The target was an ASCH domain-containing protein from Actinomycetes, possibly a single domain of it. Its site consisted largely of loops, with neighboring helices and strands, and mixed acidic side chains with hydrophobic patches and exposed backbone.

Target sequence: MSASPTVEEFWAEVRTALPGLPEAVPEAWAFGATPDHADGLLALVLEGTKTATASSLWDLEHTGDPVPGVGELSIILDGRGVPRALLETTAVEVVAFDEVSESHAFAEGEGDRSLAQWREVHEHYWRAYSASPRGFESRMPIVCERLKLRYAEGRAASTARP

Starting nanobody (VHH) sequence: DVQLVESGGGLVQPGGSLRLSCAASGRTFSINAMGWFRQAPGKEREFIGAIYVESGSTYYALSEYGRFTISRDNSKNTLYLQMNSLRPEDTAVYYCAAATRVGPYVRSIMEYWGQGTLVTVSS

The predicted pose of the binder on its target:
Amino acid sequence: MSASPTVEEFWAEVRTALPGLPEAVPEAWAFGATPDHADGLLALVLEGTKTATASSLWDLEHTGDPVPGVGELSIILDGRGVPRALLETTAVEVVAFDEVSESHAFAEGEGDRSLAQWREVHEHYWRAYSASPRGFESRMPIVCERLKLRYAEGRAASTARP
Amino acid sequence: DVQLVESGGGLVQPGGSLRLSCAASGRTFSINAMGWFRQAPGKEREFIGAIYVESGSTYYALSEYGRFTISRDNSKNTLYLQMNSLRPEDTAVYYCAAATRVGPYVRSIMEYWGQGTLVTVSS
């Protein structure tokens, strides 16, 4: 019945639904490291449980990716690479891994939402998947972002919605 | 694992066109995404665009919008970059990259890299 949209087609749909967005297509990416994990984390965003994310500053530096700024838009892909949501970064803080707050861990929405589980999961994640050869260290700089859902596939996320 | 070999670079006049190829070999069934990057002398590596293998979804950096087209021949495991309306500032080494996973920021998930192919745009 329907082929999945390209990122460009998704962006065109979003711009039609949300006036005032830039013509430039935002960076598109998926949470996690595996298709199932990406689908699970996206679901948490869509249900309002996940409102934060974390990146390794060492990875960004190694790959030449910019640190996200407040107001930056991101297109979120599911585990199959299909664009599903538009997020806006509403706050950015860089802190050491061992200084990430309980509030941030809770906002990431994973598991029991505790800081202890957040640390265990994310240490495992960066040991297994970091792009930087520096890998994981407890003092590694973490880019903590707060996120606002602006659009989900087929609908705008606005204060006027029922 | 996965090996990537770019080809198709060369000298082209401004306003011309060029098609780059990137042949993938090895464990190609595990590739989830492929992309093109370039690096001009004295500049940082620049993302051009990517394709997600299963969905066919494509994404391009803003600066290249409309002049470059990424496509992939799944039967040959070959990624293409069609470059039109070339300018001297497009002179760079062009790199193919591939990822076997998903993850944040398309550049951070790229795990395998080719050695590059030189494109020179000059009158």
């Amino acid at each position: 019945m329907s082929a999945s949209p390209t990122v460009e087609e998704f962006w065109a749909e979003v711009r039609t639904a949300l006036p005032g967005l830039p013509e430039a297509v935002p960076e598109a990416w998926a949470f996690g490291a595996t298709p199932d994990h990406a689908d699970g984390l996206l679901a948490l965003v869509l249900e309002g449980t996940k409102t934060a994310t974390a990146s390794s500053l060492w990875d960004l530096e190694h790959t030449g990716d910019p640190v996200p700024g407040v107001g930056e838009l991101s297109i979120i892909l599911d585990g199959r690479g299909v664009p599903r949501a538009l997020l806006e970064t509403t706050a950015v803080e860089v802190v050491a891994f061992d200084e990430v707050s309980e509030s941030h861990a809770f906002a990431e929405g994973e598991g029991d939402r505790s800081l202890a589980q957040w640390r265990e999961v994310h240490e495992h994640y960066w040991r297994a998947y970091s792009a930087s050869p520096r890998g994981f260290e407890s003092r590694m700089p973490i880019v903590c972002e707060r996120l606002k859902l602006r659009y989900a596939e087929g609908r705008a996320a606005s204060t006027a919605r029922p | 694992d996965v090996q990537l070999v770019e080809s198709g670079g060369g000298l082209v006049q401004p306003g011309g066109s060029l098609r780059l190829s990137c042949a993938a070999s090895g464990r190609t069934f595990s590739i989830n995404a492929m992309g093109w990057f370039r690096q001009a002398p004295g500049k940082e590596r620049e993302f051009i665009g990517a394709i997600y293998v299963e969905s066919g979804s494509t994404y391009y950096a803003l600066s290249e919008y409309g002049r470059f087209t990424i496509s992939r021949d799944n039967s040959k495991n070959t990624l293409y970059l069609q470059m039109n309306s070339l300018r001297p500032e497009d002179t760079a080494v062009y790199y193919c990259a591939a990822a076997t996973r998903v993850g944040p920021y398309v550049r951070s998930i790229m795990e395998y890299w080719g050695q590059g192919t030189l494109v020179t745009v000059s009158s």

All structures and outcomes were computed predictions, and none was tested experimentally. Residues were numbered sequentially along each chain, without an antibody numbering scheme.

In the starting model, the binder's CDR2 loop met target residues 6–8 and 25–28, along with Leu77, Arg80 and Gly81. CDR3 reached target Trp29, Ala30, Thr34, Leu60, Asp65, Tyr129 and Glu145. Each mutant was compared with the baseline, the best design up to that point. Replacements came in pairs, so their individual effects were not isolated.

Once p.Ser55Gln and p.Val102Met were introduced, the predicted interaction weakened. Binder Ser55 in CDR2 had only grazed target residues 80–82, while Val102 in CDR3 had rested against target Ala30 and Thr34. The longer side chains may have been difficult to accommodate, but the mutant could not be placed reliably.

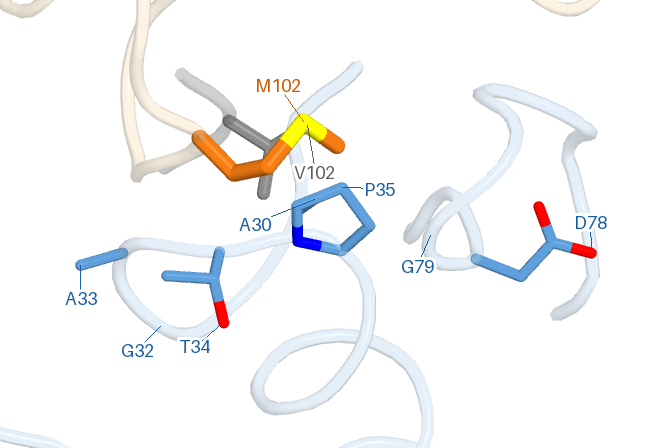
Close-up of p.Val102Met, with the old side chain in gray, the new one in orange and target residues, including Ala30 and Thr34, in blue. Each close-up shows one of several predicted models, with close polar atoms joined by dashes; the text goes by what most predictions agree on, which may be fewer bonds.

In silico, p.Ser57Leu with p.Arg101Ala lowered affinity for the target. Binder Ser57 and Arg101 had hydrogen-bonded to the backbone of target Val7 and Tyr129, respectively. Neither new side chain could form such bonds, a plausible cause, although the mutant's pose was uncertain.

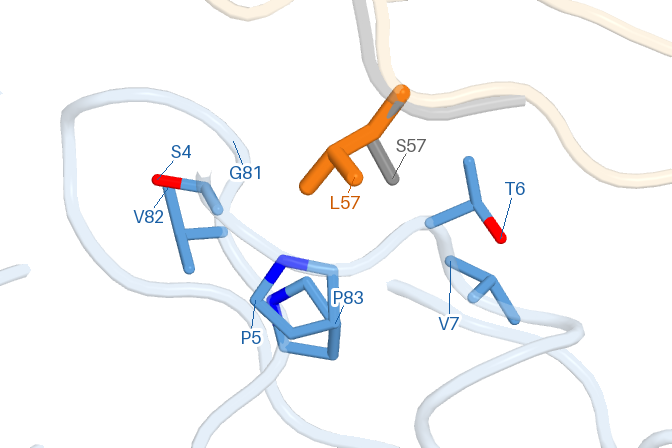
The p.Ser57Leu replacement, overlaid on the baseline pose near target Thr6 and Val7.

According to the prediction, p.Ser57Met and p.Thr58His made the binder worse at holding the target. They removed adjacent CDR2 hydroxyl groups from residues that had hydrogen-bonded to target Val7 and Glu8. No dependable structure showed how the larger side chains sat.

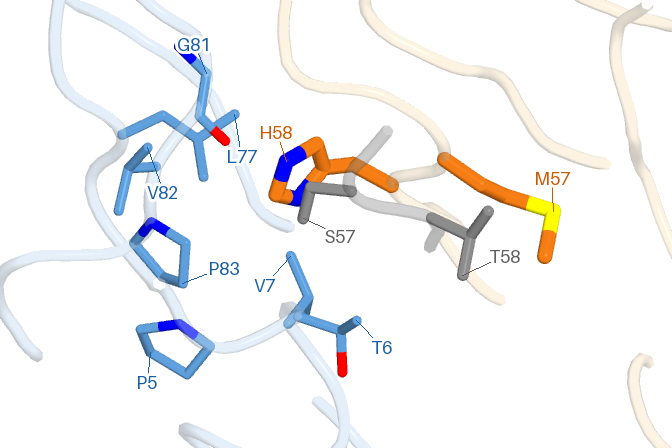
The p.Ser57Met and p.Thr58His replacements beside target Pro5, Thr6 and Val7.

Within CDR3, p.Val102Asn and p.Gly103Tyr disfavored modelled binding. Binder Gly103 had shared a backbone hydrogen bond with target Ala30, next to the packing of Val102. The new geometry was unresolved, but a ring in place of glycine may have obstructed this close approach.

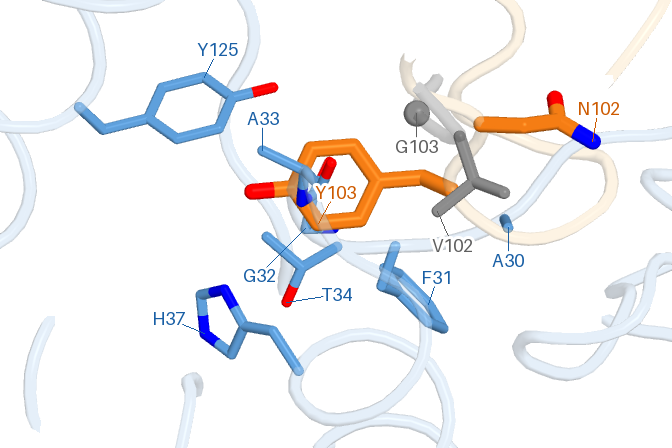
The p.Val102Asn and p.Gly103Tyr replacements, overlaid on the baseline pose along target Ala30 to Thr34.

In the mutant carrying p.Arg101Asn and p.Tyr105Glu, predicted recognition of the target was poorer. Binder Tyr105 had lain against target Leu60 and Asp65 and hydrogen-bonded to Glu145. Glutamate may have been repelled by those acids, and asparagine may have fallen short of target Tyr129, though no reliable pose supported either inference.

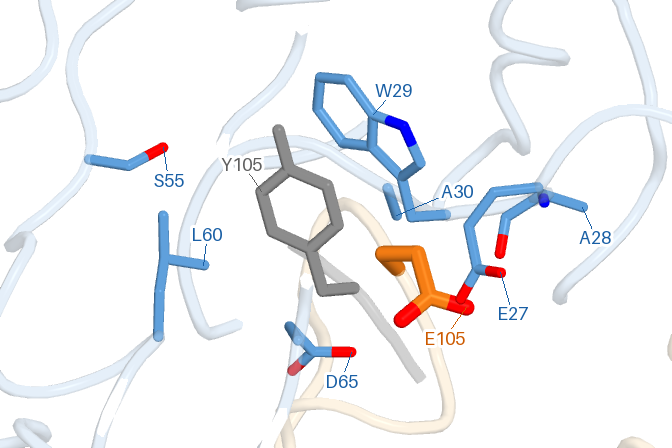
The p.Tyr105Glu replacement, overlaid on the baseline pose near target Glu27, Leu60 and Asp65.

The predicted effect of p.Ser55Phe with p.Ser57Gly was to weaken the interaction. The first added bulk near target residues 80–82, and the second removed the side chain that had engaged target Thr6 and Val7. The mutant's contacts could not be assigned, and the starting design remained the baseline.

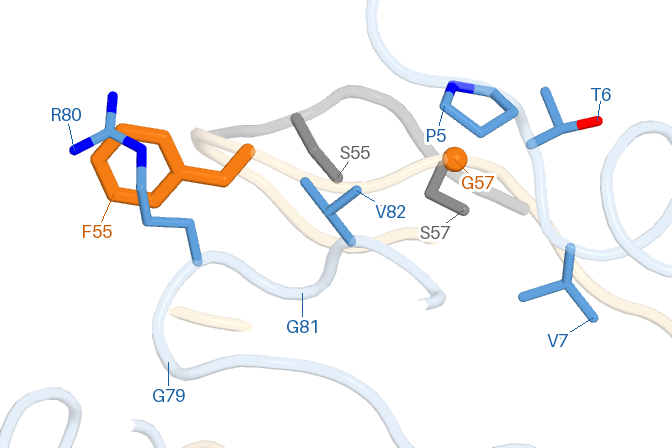
The p.Ser55Phe and p.Ser57Gly replacements, overlaid on the baseline pose near target Val7 and Arg80.

Once p.Thr58Tyr and p.Pro104Arg were introduced, the computed interaction strengthened. Binder Arg104 kept the proline's contact with target Trp29 and added a salt bridge to Glu145, while binder Val102 gained packing and a backbone hydrogen bond with target Ala33. Binder Tyr58 only brushed target Glu8, losing the threonine's hydrogen bond. The contacts suggested that a long, basic side chain suited the aromatic and acidic neighbors of position 104. Both replacements entered the baseline.

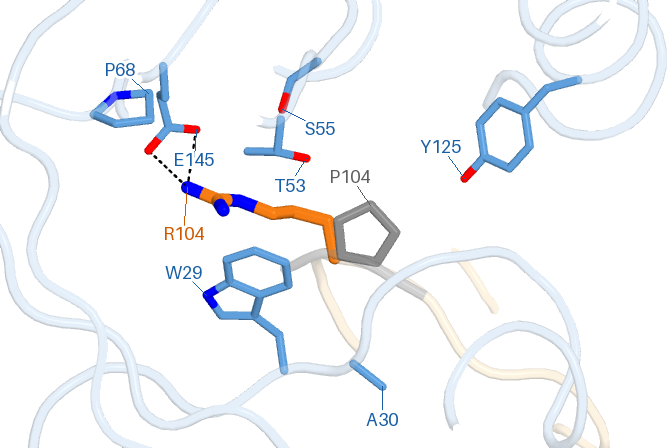
The p.Pro104Arg replacement with target Trp29, Pro68 and Glu145.

In silico, p.Tyr59Lys with p.Arg104His lowered affinity sharply. Binder Tyr59 had touched and hydrogen-bonded to target Glu27. Histidine, shorter than arginine and mostly uncharged, probably could not maintain the bridge to target Glu145. Any attraction between lysine and Glu27 apparently did not compensate, although the pose was uncertain.

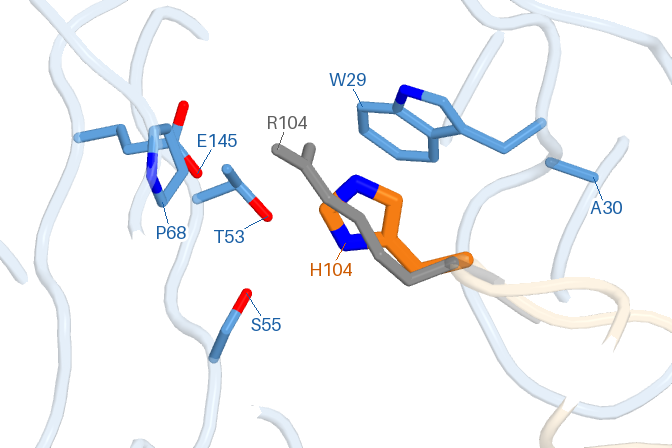
The p.Arg104His replacement with target Trp29 and Glu145.

According to the prediction, p.Arg101Glu and p.Gly103Tyr made the binder much worse at holding the target. The charge was reversed at a position that had contacted target Ala33 and Tyr129, and the glycine bonded to target Ala30 was again enlarged. Without a trustworthy pose, repulsion and crowding remained possibilities only.

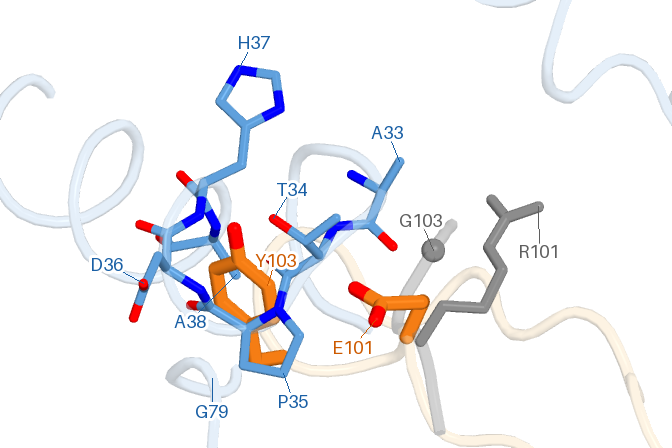
The p.Arg101Glu and p.Gly103Tyr replacements, overlaid on the baseline pose along target Ala33 to Ala38.

Together, p.Asn32Tyr in CDR1 and p.Tyr52Phe in CDR2 strongly favored modelled binding. Binder Asn32 had scarcely reached target Gly79, whereas Tyr32 covered Gly79, Arg80 and Gly81 and hydrogen-bonded to the backbone of Asp78. Glycines leave the main chain exposed, which probably suited a flat ring. Binder Phe52 retained contact with target Leu77 and also met Gly81. Elsewhere, binder Tyr105 and Ser108 gained hydrogen bonds to the target's Pro66 backbone and Asp65, respectively, although binder Arg107 lost its packing against Asp65. This mutant became the baseline.

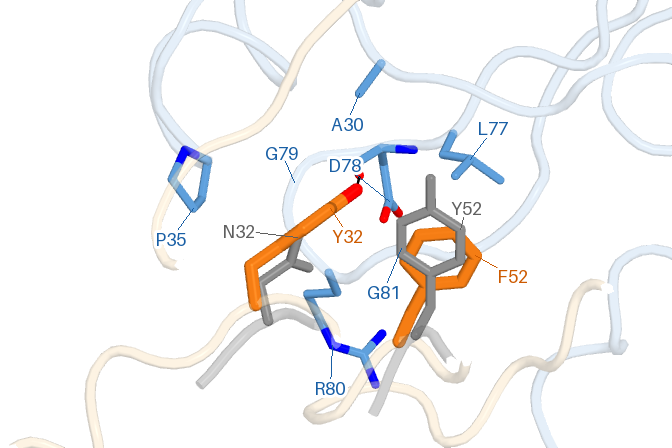
The p.Asn32Tyr and p.Tyr52Phe replacements beside target Leu77 to Gly81.

In the mutant carrying p.Ser55Leu and p.Ser57Phe, predicted recognition was far poorer. In the baseline, binder Ser55 had hydrogen-bonded to the target backbone at Arg80 and Gly81, and Ser57 at Val7. Neither hydrophobic substitute held a consistent contact. The binder also shifted, and its Tyr32 lost contact with target Asp78, Gly79 and Arg80, so the disturbance extended beyond CDR2.

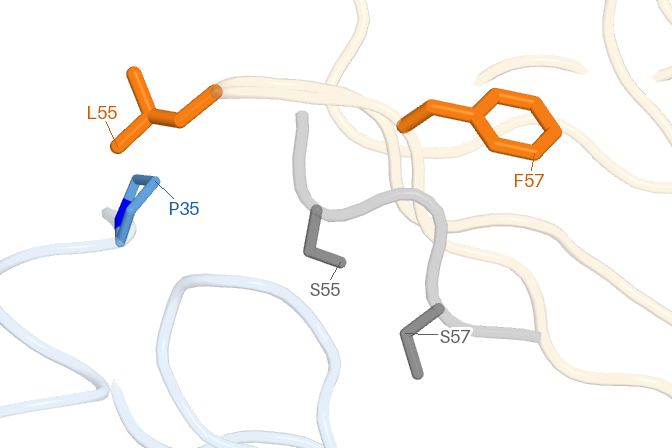
The p.Ser55Leu and p.Ser57Phe replacements with target Pro35, the baseline binder overlaid on the mutant's pose.

The expected consequence of p.Tyr32Phe with p.Ser55Pro was a weaker interaction. Binder Phe32 still covered target residues 79–81 but lacked the hydroxyl that had bonded to Asp78. Binder Pro55 touched target Ser4, Pro5 and Val82 without the serine's hydrogen bonds, and packing elsewhere was rearranged. Nonpolar contact thus appeared insufficient to replace the lost bonds.

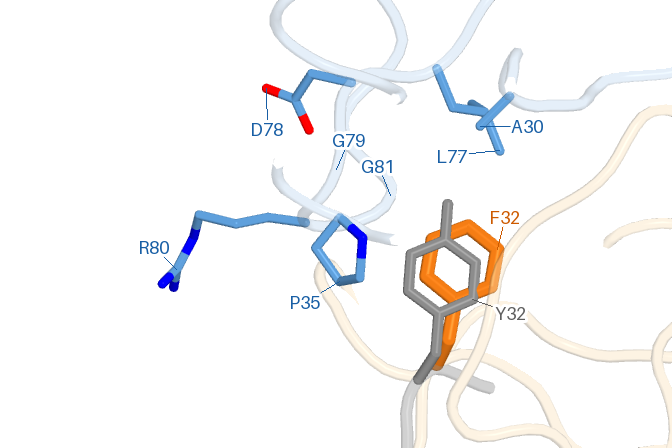
The p.Tyr32Phe replacement beside target Asp78 to Gly81.

Once p.Phe52Glu and p.Tyr59His were introduced, the predicted interaction weakened greatly. Binder Phe52 had rested on target Leu77 and Gly81, and Tyr59 on target Val7, Glu27 and Ala28. Burying a charge against leucine would probably have been costly, and histidine offered a smaller ring, but the mutant's placement was unreliable.

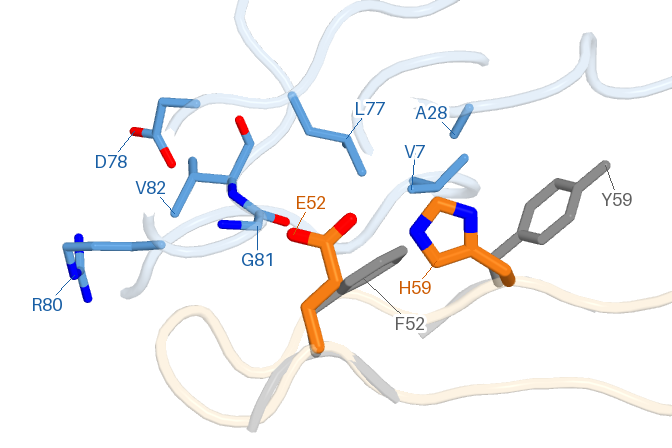
The p.Phe52Glu and p.Tyr59His replacements, overlaid on the baseline pose near target Val7, Ala28 and Leu77.

In silico, p.Ser55Trp with p.Ser108Arg lowered affinity markedly. Binder Ser108 had touched target Thr63 and hydrogen-bonded to Asp65, while Ser55 had bonded to the target backbone. Although arginine could in principle pair with Asp65, either large side chain may have lacked room. No convincing pose emerged, and the baseline was retained.

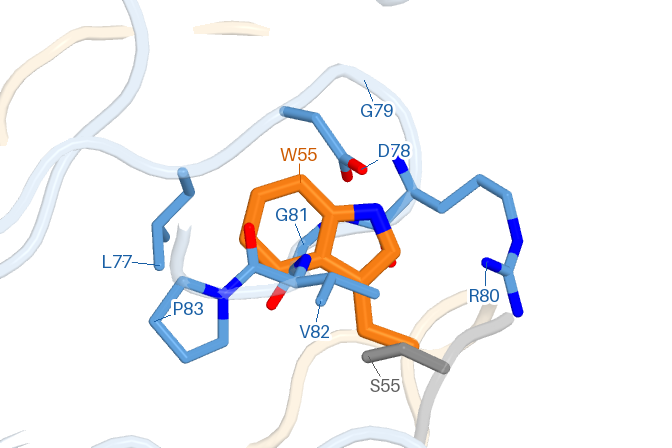
The p.Ser55Trp replacement, overlaid on the baseline pose near target Arg80, Gly81 and Val82.

The reversion p.Tyr58Thr in CDR2, with p.Val106Leu in CDR3, strongly favored predicted binding. Binder Thr58 kept the backbone hydrogen bond with target Val7 but not the tyrosine's packing against Thr6. Binder Leu106, like the valine, only skimmed target Ala28, and binder Ser55 gained packing against target Arg80. These small changes did not explain so large an improvement. Both replacements were kept.

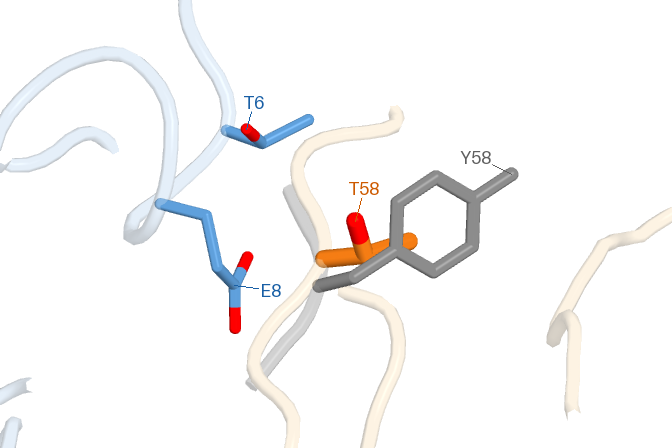
The p.Tyr58Thr replacement with target Thr6 and Glu8.

This mutant was the best design overall, with a confidently modelled interface and far better predicted binding than the start. It differed from the starting nanobody by p.Asn32Tyr, p.Tyr52Phe, p.Pro104Arg and p.Val106Leu.

Final sequence: DVQLVESGGGLVQPGGSLRLSCAASGRTFSIYAMGWFRQAPGKEREFIGAIFVESGSTYYALSEYGRFTISRDNSKNTLYLQMNSLRPEDTAVYYCAAATRVGRYLRSIMEYWGQGTLVTVSS

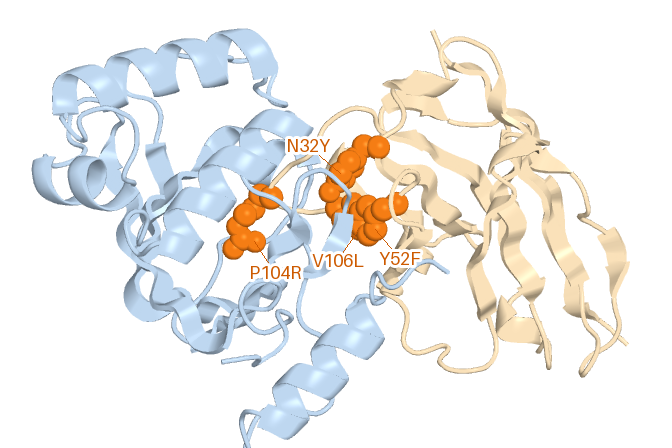
The final complex, with the target in pale blue, the binder in pale orange and side chains differing from the start as orange spheres.

Overall, the predictions favored aromatic rings against target residues 77–81: tyrosine at binder position 32, where the hydroxyl reached the backbone, and phenylalanine at 52. Nearby, they favored small hydroxyl-bearing residues, with binder Ser55, Ser57 and Thr58 bonding to the target main chain, followed by Tyr59 against target Val7 and Ala28.

In CDR3, the favored design set basic residues opposite target acids, Arg104 against Glu145 and Arg107 against Glu27 and Asp65, although position 107 was never varied. Binder Arg101 met target Tyr129, compact Val102 and Gly103 lay beside target residues 30–35, Tyr105 covered target Leu60 and Pro66, and Ser108 bonded to target Asp65. Binder Leu106 had no clear contact role.

The predictions argued against bulky or nonpolar substitutes for the binder's serines at 55 and 57, a ring at 103, acids at 52, 101 or 105, and loss of Tyr59 or Arg104. Because every replacement had a partner, these preferences were inferences, best supported at positions 55, 57 and 101, where several different substitutes all accompanied weaker predicted binding.